# Varying a minibinder against a Streptomyces amidohydrolase

The target was an amidohydrolase family protein from Streptomyces.

Target sequence: PGAGGPPGVTVPGVPNFLCDFLLDTTRAAANMIRNRTLDRFPNLSVILPHGGGFLPHIATRLEAFAGSFDPPVDPAVVRDHLHRFYYDTAGPMSPAGTLLATVDPARILFGSDWPACPADVVTDVAVPALAADPALTPALRRAVNRENALRLMPRLVRA

Starting binder: MEEEEVDLEDLLEDIDSEPFRDFRKFLKEMRETSPTPSRPRVKYNKEPPVVAATFGKSYFYVVLS

Here is the predicted structure of the unmutated complex.
């Protein structure tokens, strides 16, 4: 079976999870792109935590080197999957910047302990946490905070 | 809505029905291609159908829409 790769370099005093979690999120997304997961399973939606890890930051790189995958990947599949993933704000508390430049704002979700948190707790707690992000307009905050998740998972009823 | 941590093998047995066929196929493939060879435990909520699945040191969510 495939491995996540050997352990990375450690830096004394810097917790490994700061990078390793985001790197493995990025690897999971790359694996799904390689396997054409969203094409093969059209009834599934995938939510990548931590703003997609490094995926939005390396979007152009993945597309440019799609031919280096084994087997090679059509760059259009890379672009399509990137636009079809959902991205939550867990870890990085702000989806601004790279996420807004790369992804449809309708696919950005508030990062929570989903599915452990009820929708009303996510909504009522999330609004103050997002208020300070200068890249979010009030409409985008409402979408990220609640409306996008309700659209994806309408059974998260309760205002 | 209830969230629970379940053994992936038990979850695959529980969702073997027509509306969940793609979900089941995906979860089986995830298990077979995961860099973590042990039987992973996942967080699952039956409504809406969502799995929190692991890959290496991280996780992601899969939602049946």
């Amino acid at each position: 079976p495939g491995a996540g790769g050997p352990p990375g370099v450690t830096v004394p005093g810097v917790p490994n999870f700061l990078c390793d979690f985001l790197l493995d999120t990025t690897r999971a997304a790359a694996n799904m792109i390689r396997n054409r997961t969203l094409d093969r399973f059209p009834n599934l939606s995938v939510i990548l935590p931590h703003g997609g890890g490094f995926l939005p930051h390396i979007a152009t790189r993945l597309e440019a080197f799609a031919g280096s995958f084994d087997p090679p990947v059509d760059p259009a599949v890379v672009r399509d999957h990137l636009h079809r993933f959902y991205y939550d704000t867990a870890g990085p508390m702000s989806p601004a910047g790279t996420l807004l430049a790369t992804v449809d704002p309708a696919r950005i979700l508030f990062g929570s302990d989903w599915p452990a948190c009820p929708a009303d707790v996510v909504t009522d707690v999330a609004v103050p946490a997002l208020a300070a992000d200068p890249a979010l307009t009030p409409a985008l905050r409402r979408a990220v905070n609640r409306e996008n998740a309700l659209r994806l998972m309408p059974r998260l009823v309760r205002a | 809505m209830e969230e629970e941590e379940v053994d992936l093998e038990d979850l695959l047995e529980d969702i073997d029905s027509e509306p969940f066929r793609d979900f089941r196929k995906f979860l089986k493939e995830m298990r077979e291609t995961s860099p973590t060879p042990s039987r992973p435990r996942v967080k699952y909520n039956k409504e809406p159908p969502v799995v929190a699945a692991t890959f290496g040191k991280s996780y992601f969510y899969v939602v049946l829409s």

Every structure and binding outcome here was predicted by computation, and none was measured.

## The binder's helix 2, strands and loops

The first step made the binder mutations R31→K + K57→Y + Y59→S, and the design was predicted to bind about as well as the start. These sites lay in helix 2, a loop and strand 4. Neither design could be placed reliably on the target, and the start remained the parent sequence.

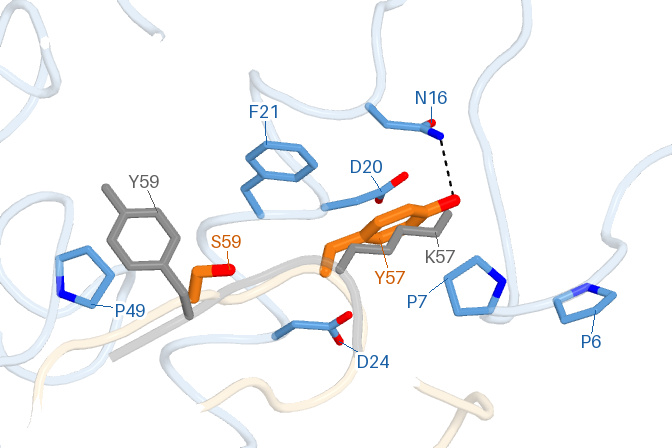
K57→Y + Y59→S with target D20, F21, D24 and P49, showing old side chains in gray, new ones in orange and target residues in blue. Each close-up shows one of several predicted models, with close polar atoms joined by dashes; the text counts only contacts that most of the models share.

What K25→R + F55→D + Y61→H produced was weaker predicted binding. The step altered helix 2 and replaced aromatics in strands 3 and 4 with more polar residues. With the pose still uncertain, no contact could explain the drop, and the set was discarded.

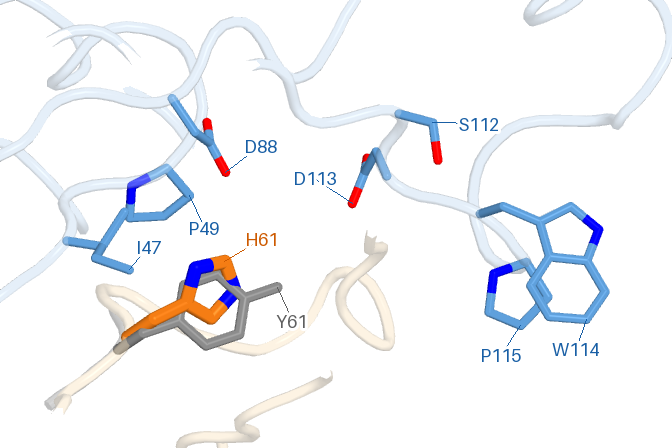
Y61→H with target I47, P49, D88 and D113.

Predicted binding under E3→Q + E47→V + G56→D was impaired. These loop mutations removed two negative charges and put another in place of a flexible glycine. There was again no dependable pose to interpret, and the parent sequence stayed.

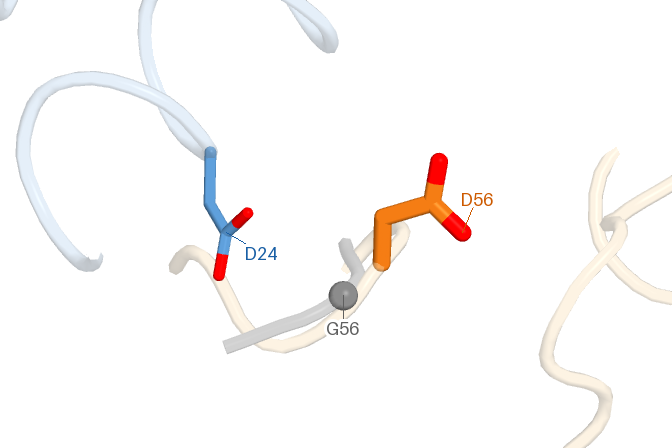
G56→D with target D24.

With S58→T + F60→Q + V63→M, the binder was expected to hold the target more loosely. All lay in strand 4, where glutamine replaced a hydrophobic ring and methionine a strand-favoring valine. The placement remained unresolved, so the cause was unclear, and none was kept.

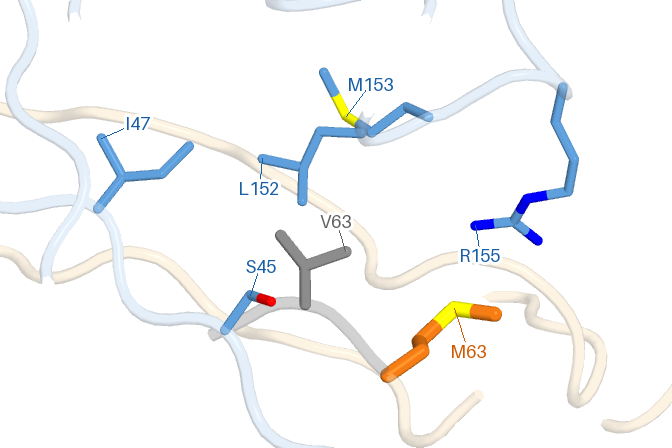
V63→M with target S45, I47, L152 and M153.

F26→L produced tighter predicted binding. Where the phenylalanine design had no trustworthy pose, this helix 2 leucine nestled against target T37, F41 and L44. A smaller, more adaptable hydrophobic side chain probably suited that patch better than a rigid ring. This design became the parent sequence.

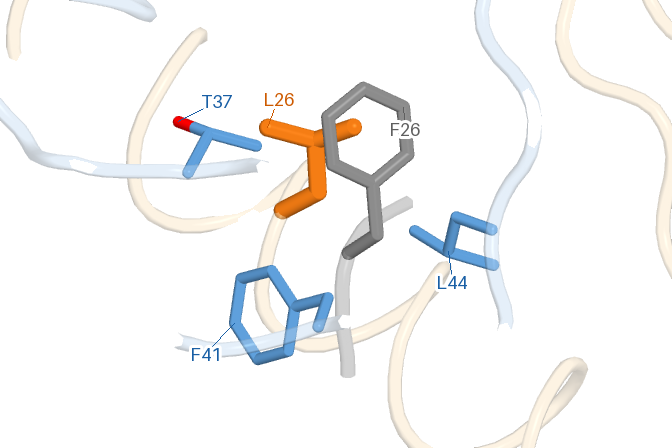
F26→L with target T37, F41 and L44.

## Around target W114 and the L152–L156 helix

Modelled binding under P48→L was improved. The loop proline had rested on target M153, whereas leucine lay against target W114 and made a backbone hydrogen bond to target R155. Binder P49 gained contact with target M153, R155 and L156, although binder V62 left target L44. Removing proline's ring may have let the loop settle better, and L48 was carried forward.

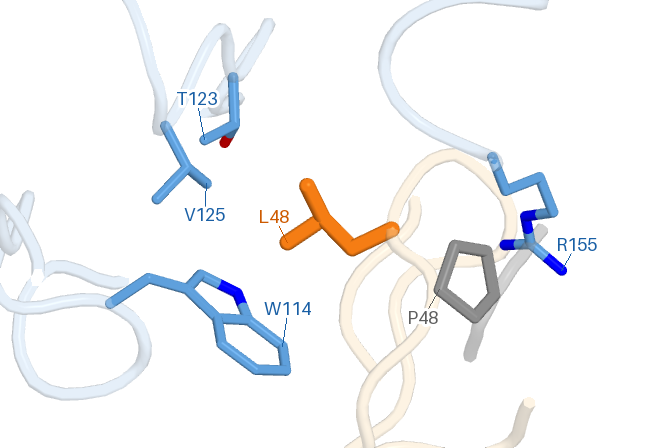
P48→L with target W114 and R155, the old binder laid onto the new pose.

With S65→N, the binder was predicted to bind more loosely. The terminal serine had no consistent partner, and asparagine hydrogen-bonded to the backbone of target L152. However, binder D22 lost its bond to the backbone of target N43, which may have outweighed the gain. Serine stayed.

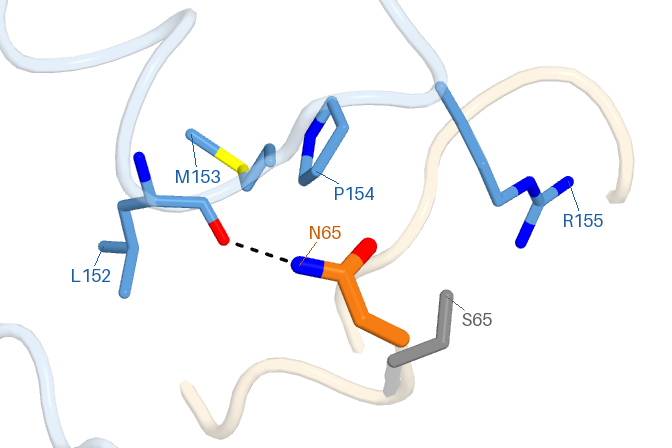
S65→N with target L152, M153 and R155.

What A52→E + Y59→S + S65→N produced was weaker computed binding. In strand 3, alanine had touched target W114 and P115, while glutamate found no lasting partner. In strand 4, tyrosine had leaned on target P115, while serine only grazed target P49. N65 again bonded to the target L152 backbone. The pose moved, and binder D22 lost its hydrogen bonds to target N43. The set was dropped, with no single mutation identifiable as the cause.

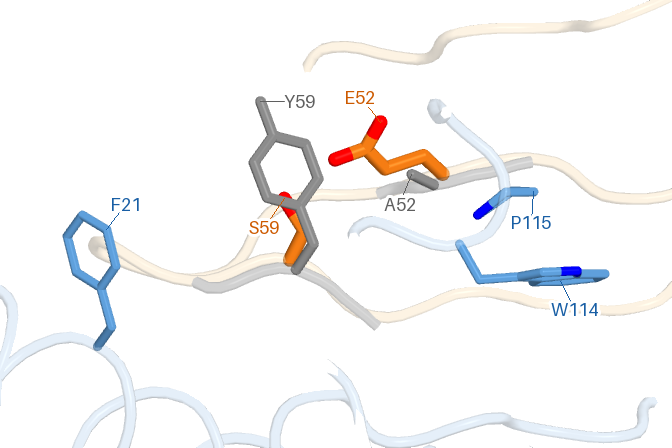
Y59→S + A52→E with target F21, W114 and P115.

Predicted binding under P49→Q was impaired. This strand 3 proline had contacted target M153, R155 and L156, and glutamine retained only R155. The D22 bond to the target N43 backbone also disappeared. A polar side chain seemed a poor substitute while this position covered methionine and leucine, and the parent sequence was unchanged.

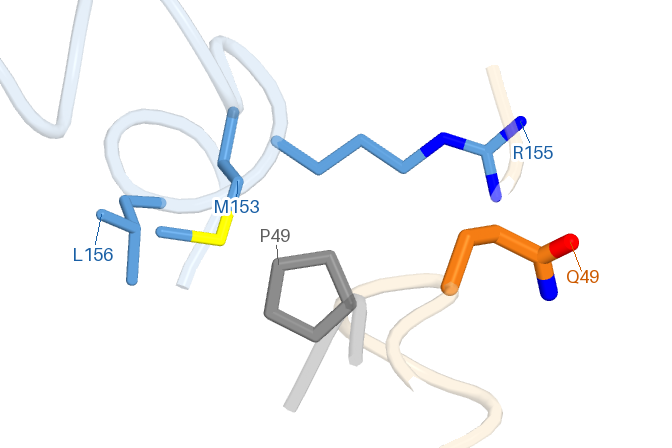
P49→Q with target M153, R155 and L156.

With E3→V, the binder was expected to bind less tightly. The loop glutamate had both lain against target W114 and hydrogen-bonded to it. Valine, whose side chain cannot make such a bond, touched target P115 instead, while binder Y59 moved from target P115 to H50. The lost bond was a plausible cost, and E3 stayed.

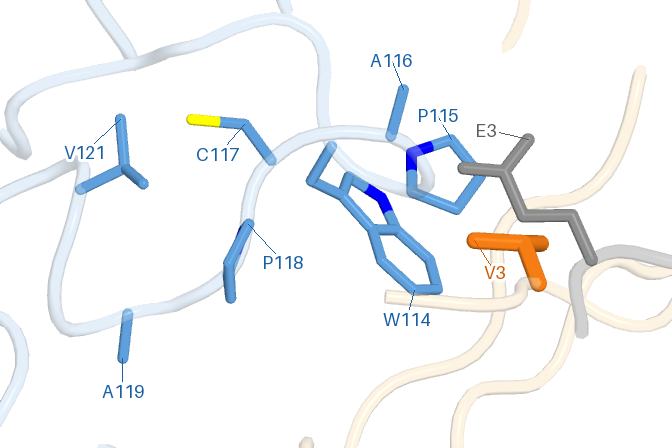
E3→V with target W114 and P115.

## Target D20–N35 and the loop near R155

D22→Q + E47→R + K57→R left predicted binding essentially unaltered. In helix 2, Q22 kept aspartate's contacts with target F41 and L44 and its hydrogen bonds to target N43, while fitting more closely against N43. In the loops, position 47 still only skimmed the target around R155, and R57 kept lysine's salt bridge to target D20 while reaching F21. Gains and losses elsewhere may have cancelled, and the set was not adopted.

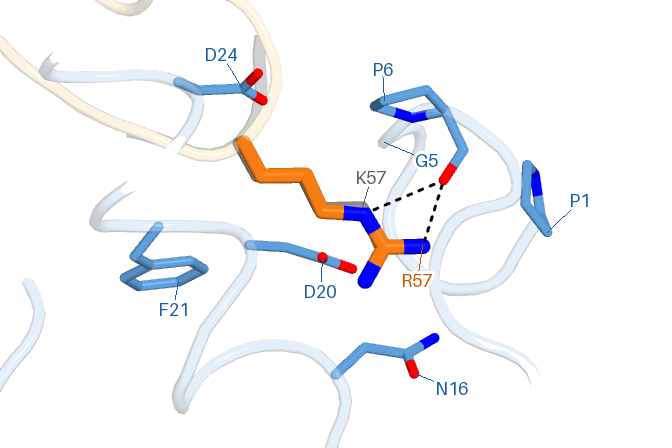
K57→R with target N16, D20, F21 and D24.

Modelled binding under D22→Q + A52→E + K57→R was improved. Q22 again added close contact with target N43, and E52 gave up alanine's contacts with target W114 and P115. R57 formed salt bridges with both target D20 and D24, as its broad charged group allows, despite approaching the like-charged target R27. The pose shifted, and binder M30, T33 and L48 gained target M32, N31 and L156, respectively.

This step differed from the previous one in having A52→E rather than E47→R. Since E52 had no stable partner, any benefit from it was probably indirect. All three mutations entered the parent sequence.

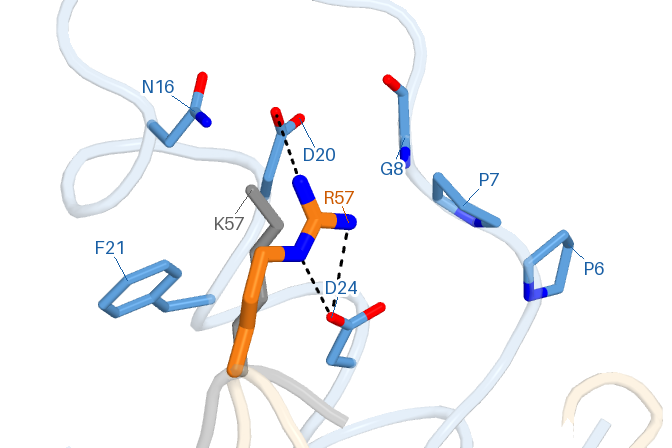
K57→R with target D20, F21 and D24.

With T33→Q, the binder was predicted to bind more loosely. The helix 2 threonine had hydrogen-bonded to target N31, and the longer glutamine reached N35 as well. Meanwhile, binder S65 lost a backbone bond to target N43, and binder R57 eased away from target D24. The extra bond apparently did not offset these changes, so T33 remained.

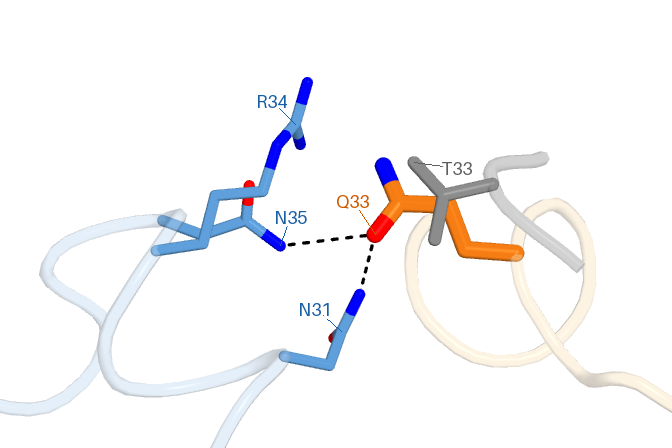
T33→Q with target N31, R34 and N35.

What S17→T + E47→R + P49→Q produced was tighter predicted binding. Loop position 17 had no regular partner before or after. E47 had only brushed target R155, but R47 hydrogen-bonded with it through backbone groups. Binder V50 gained target M153, while binder R57 drew back from target D20, D24 and R27.

Unlike in the earlier P49→Q step, the proline was already marginal, grazing only target R155, so glutamine probably had little to lose. The mutations were carried forward together, and none could be credited alone.

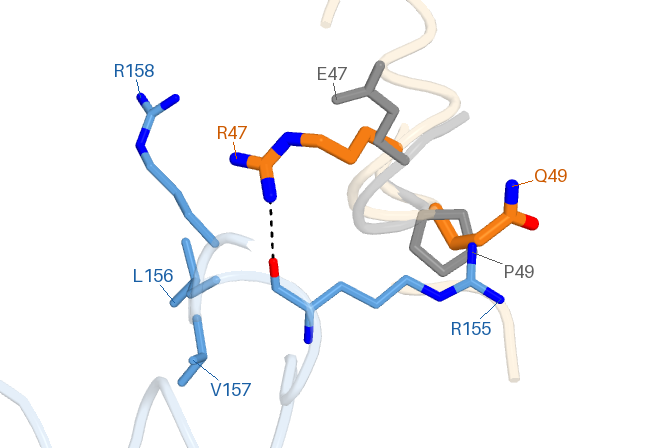
E47→R + P49→Q with target R155, L156 and R158.

## Target N31–S45

Predicted binding under S65→N was preserved this time. Serine now made backbone hydrogen bonds with target N43. Asparagine kept them, rested against N43 and added a bond to target S45, without evident benefit. The different parent sequence and pose may explain why this mutation no longer hurt, but it was not kept.

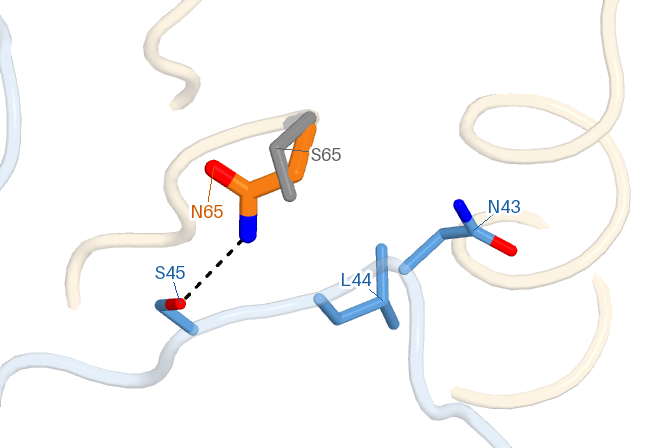
S65→N with target N43, L44 and S45.

With K25→Q + T33→Q + S65→N, the binder was expected to bind much like the parent sequence. Q25 touched target F41 as lysine had, Q33 added a bond to target N35, and N65 added one to target S45. Backbone bonding weakened between binder R47 and target R155 and between position 65 and target N43. The trade appeared even, and the set was left behind.

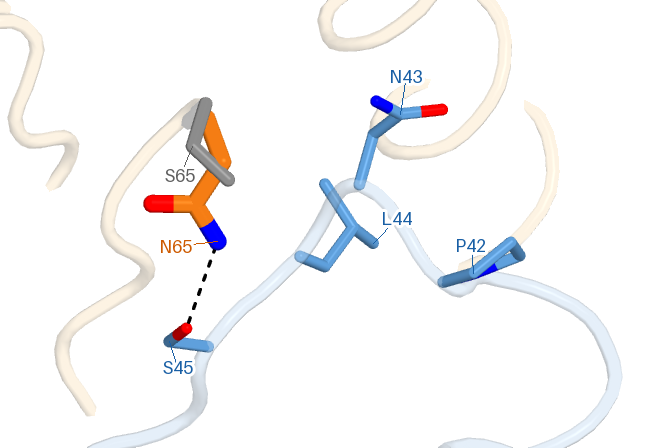
S65→N with target P42, N43, L44 and S45.

K25→Q alone produced no real change in computed binding. Both residues lay against target F41 from helix 2, suggesting that the side chain's carbon stem mattered more than its charge. Lysine was retained.

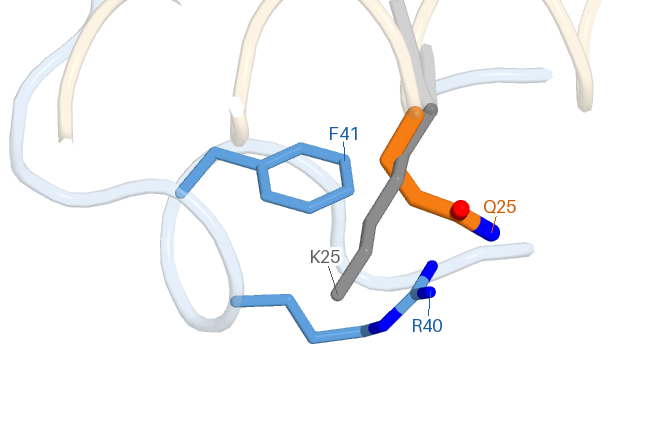
K25→Q with target R40 and F41.

Modelled binding under T33→Q alone was preserved. Glutamine again kept the bond to target N31 and added N35, while binder M30 lost contact with target A28. Exposed hydrogen bonds compete with water, which may explain why this one helped in neither parent sequence. T33 stayed.

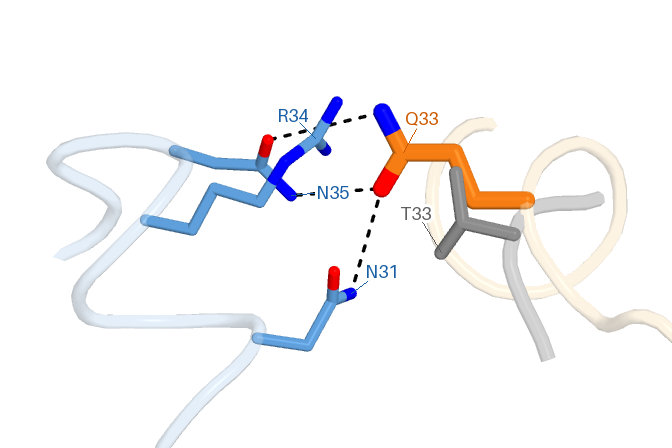
T33→Q with target N31, R34 and N35.

With L26→I, the binder was predicted to bind far more loosely. Isoleucine still touched target T37 and F41 but no longer reached L44. Binder P19 lost its contact with target N43, and binder Q22 its hydrogen bonds to that residue. Isoleucine has leucine's volume but branches closer to the backbone, so its shape probably unseated helix 2. The mutation was rejected.

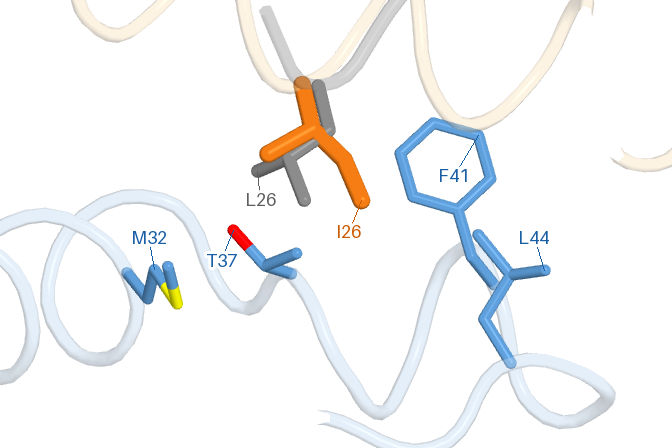
L26→I with target M32, T37, F41 and L44.

## The whole interface

The best design carried S17→T + D22→Q + F26→L + E47→R + P48→L + P49→Q + A52→E + K57→R. It had a confidently modelled interface and was predicted to bind far better than the start.

Final binder: MEEEEVDLEDLLEDIDTEPFRQFRKLLKEMRETSPTPSRPRVKYNKRLQVVEATFGRSYFYVVLS

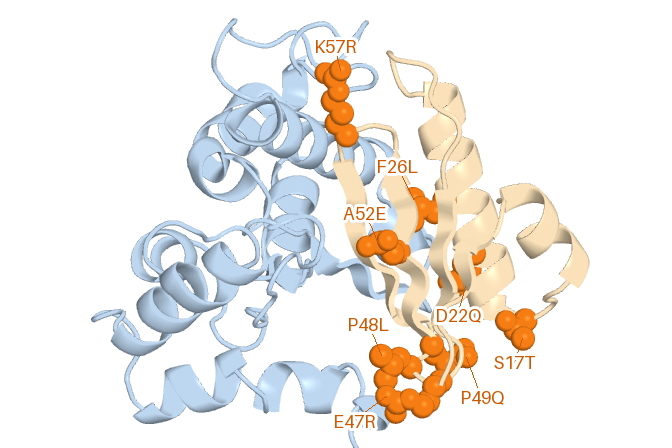
The final complex, with the target in pale blue, the binder in pale orange and side chains that differ from the start as orange spheres.

The predictions favored a helix seated on target T37, F41 and L44, with leucine at binder position 26 rather than phenylalanine or isoleucine. Around it, Q22 hydrogen-bonded to target N43, E29 formed a salt bridge with target R40, and M30 covered target A28 and M32. Position 25 accepted lysine or glutamine against target F41.

Binder strand 4 paired with a target strand, through backbone bonds from Y61 to target I47 and from V63 to target S45, continued by S65 to target N43. Its hydrophobic side chains supplied cover: F60 on target M32, V62 on L44, and V63 on I47, L152 and M153. Binder Y59 lay against target P49 and H50 and hydrogen-bonded to D113.

In the loops, leucine was favored over proline at 48 and ended up beside target R155 and L156. Arginines at 47 and 57 lay by target R155 and F21, respectively, though both arrived alongside other mutations.

The predictions argued against valine at 3 and against glutamine at 49 while those positions had target contacts to lose. Longer polar residues at 33 and 65 added hydrogen bonds but were neutral at best. Disturbed bonding to target N43 recurred among the designs predicted to bind more weakly, making it a contact to protect.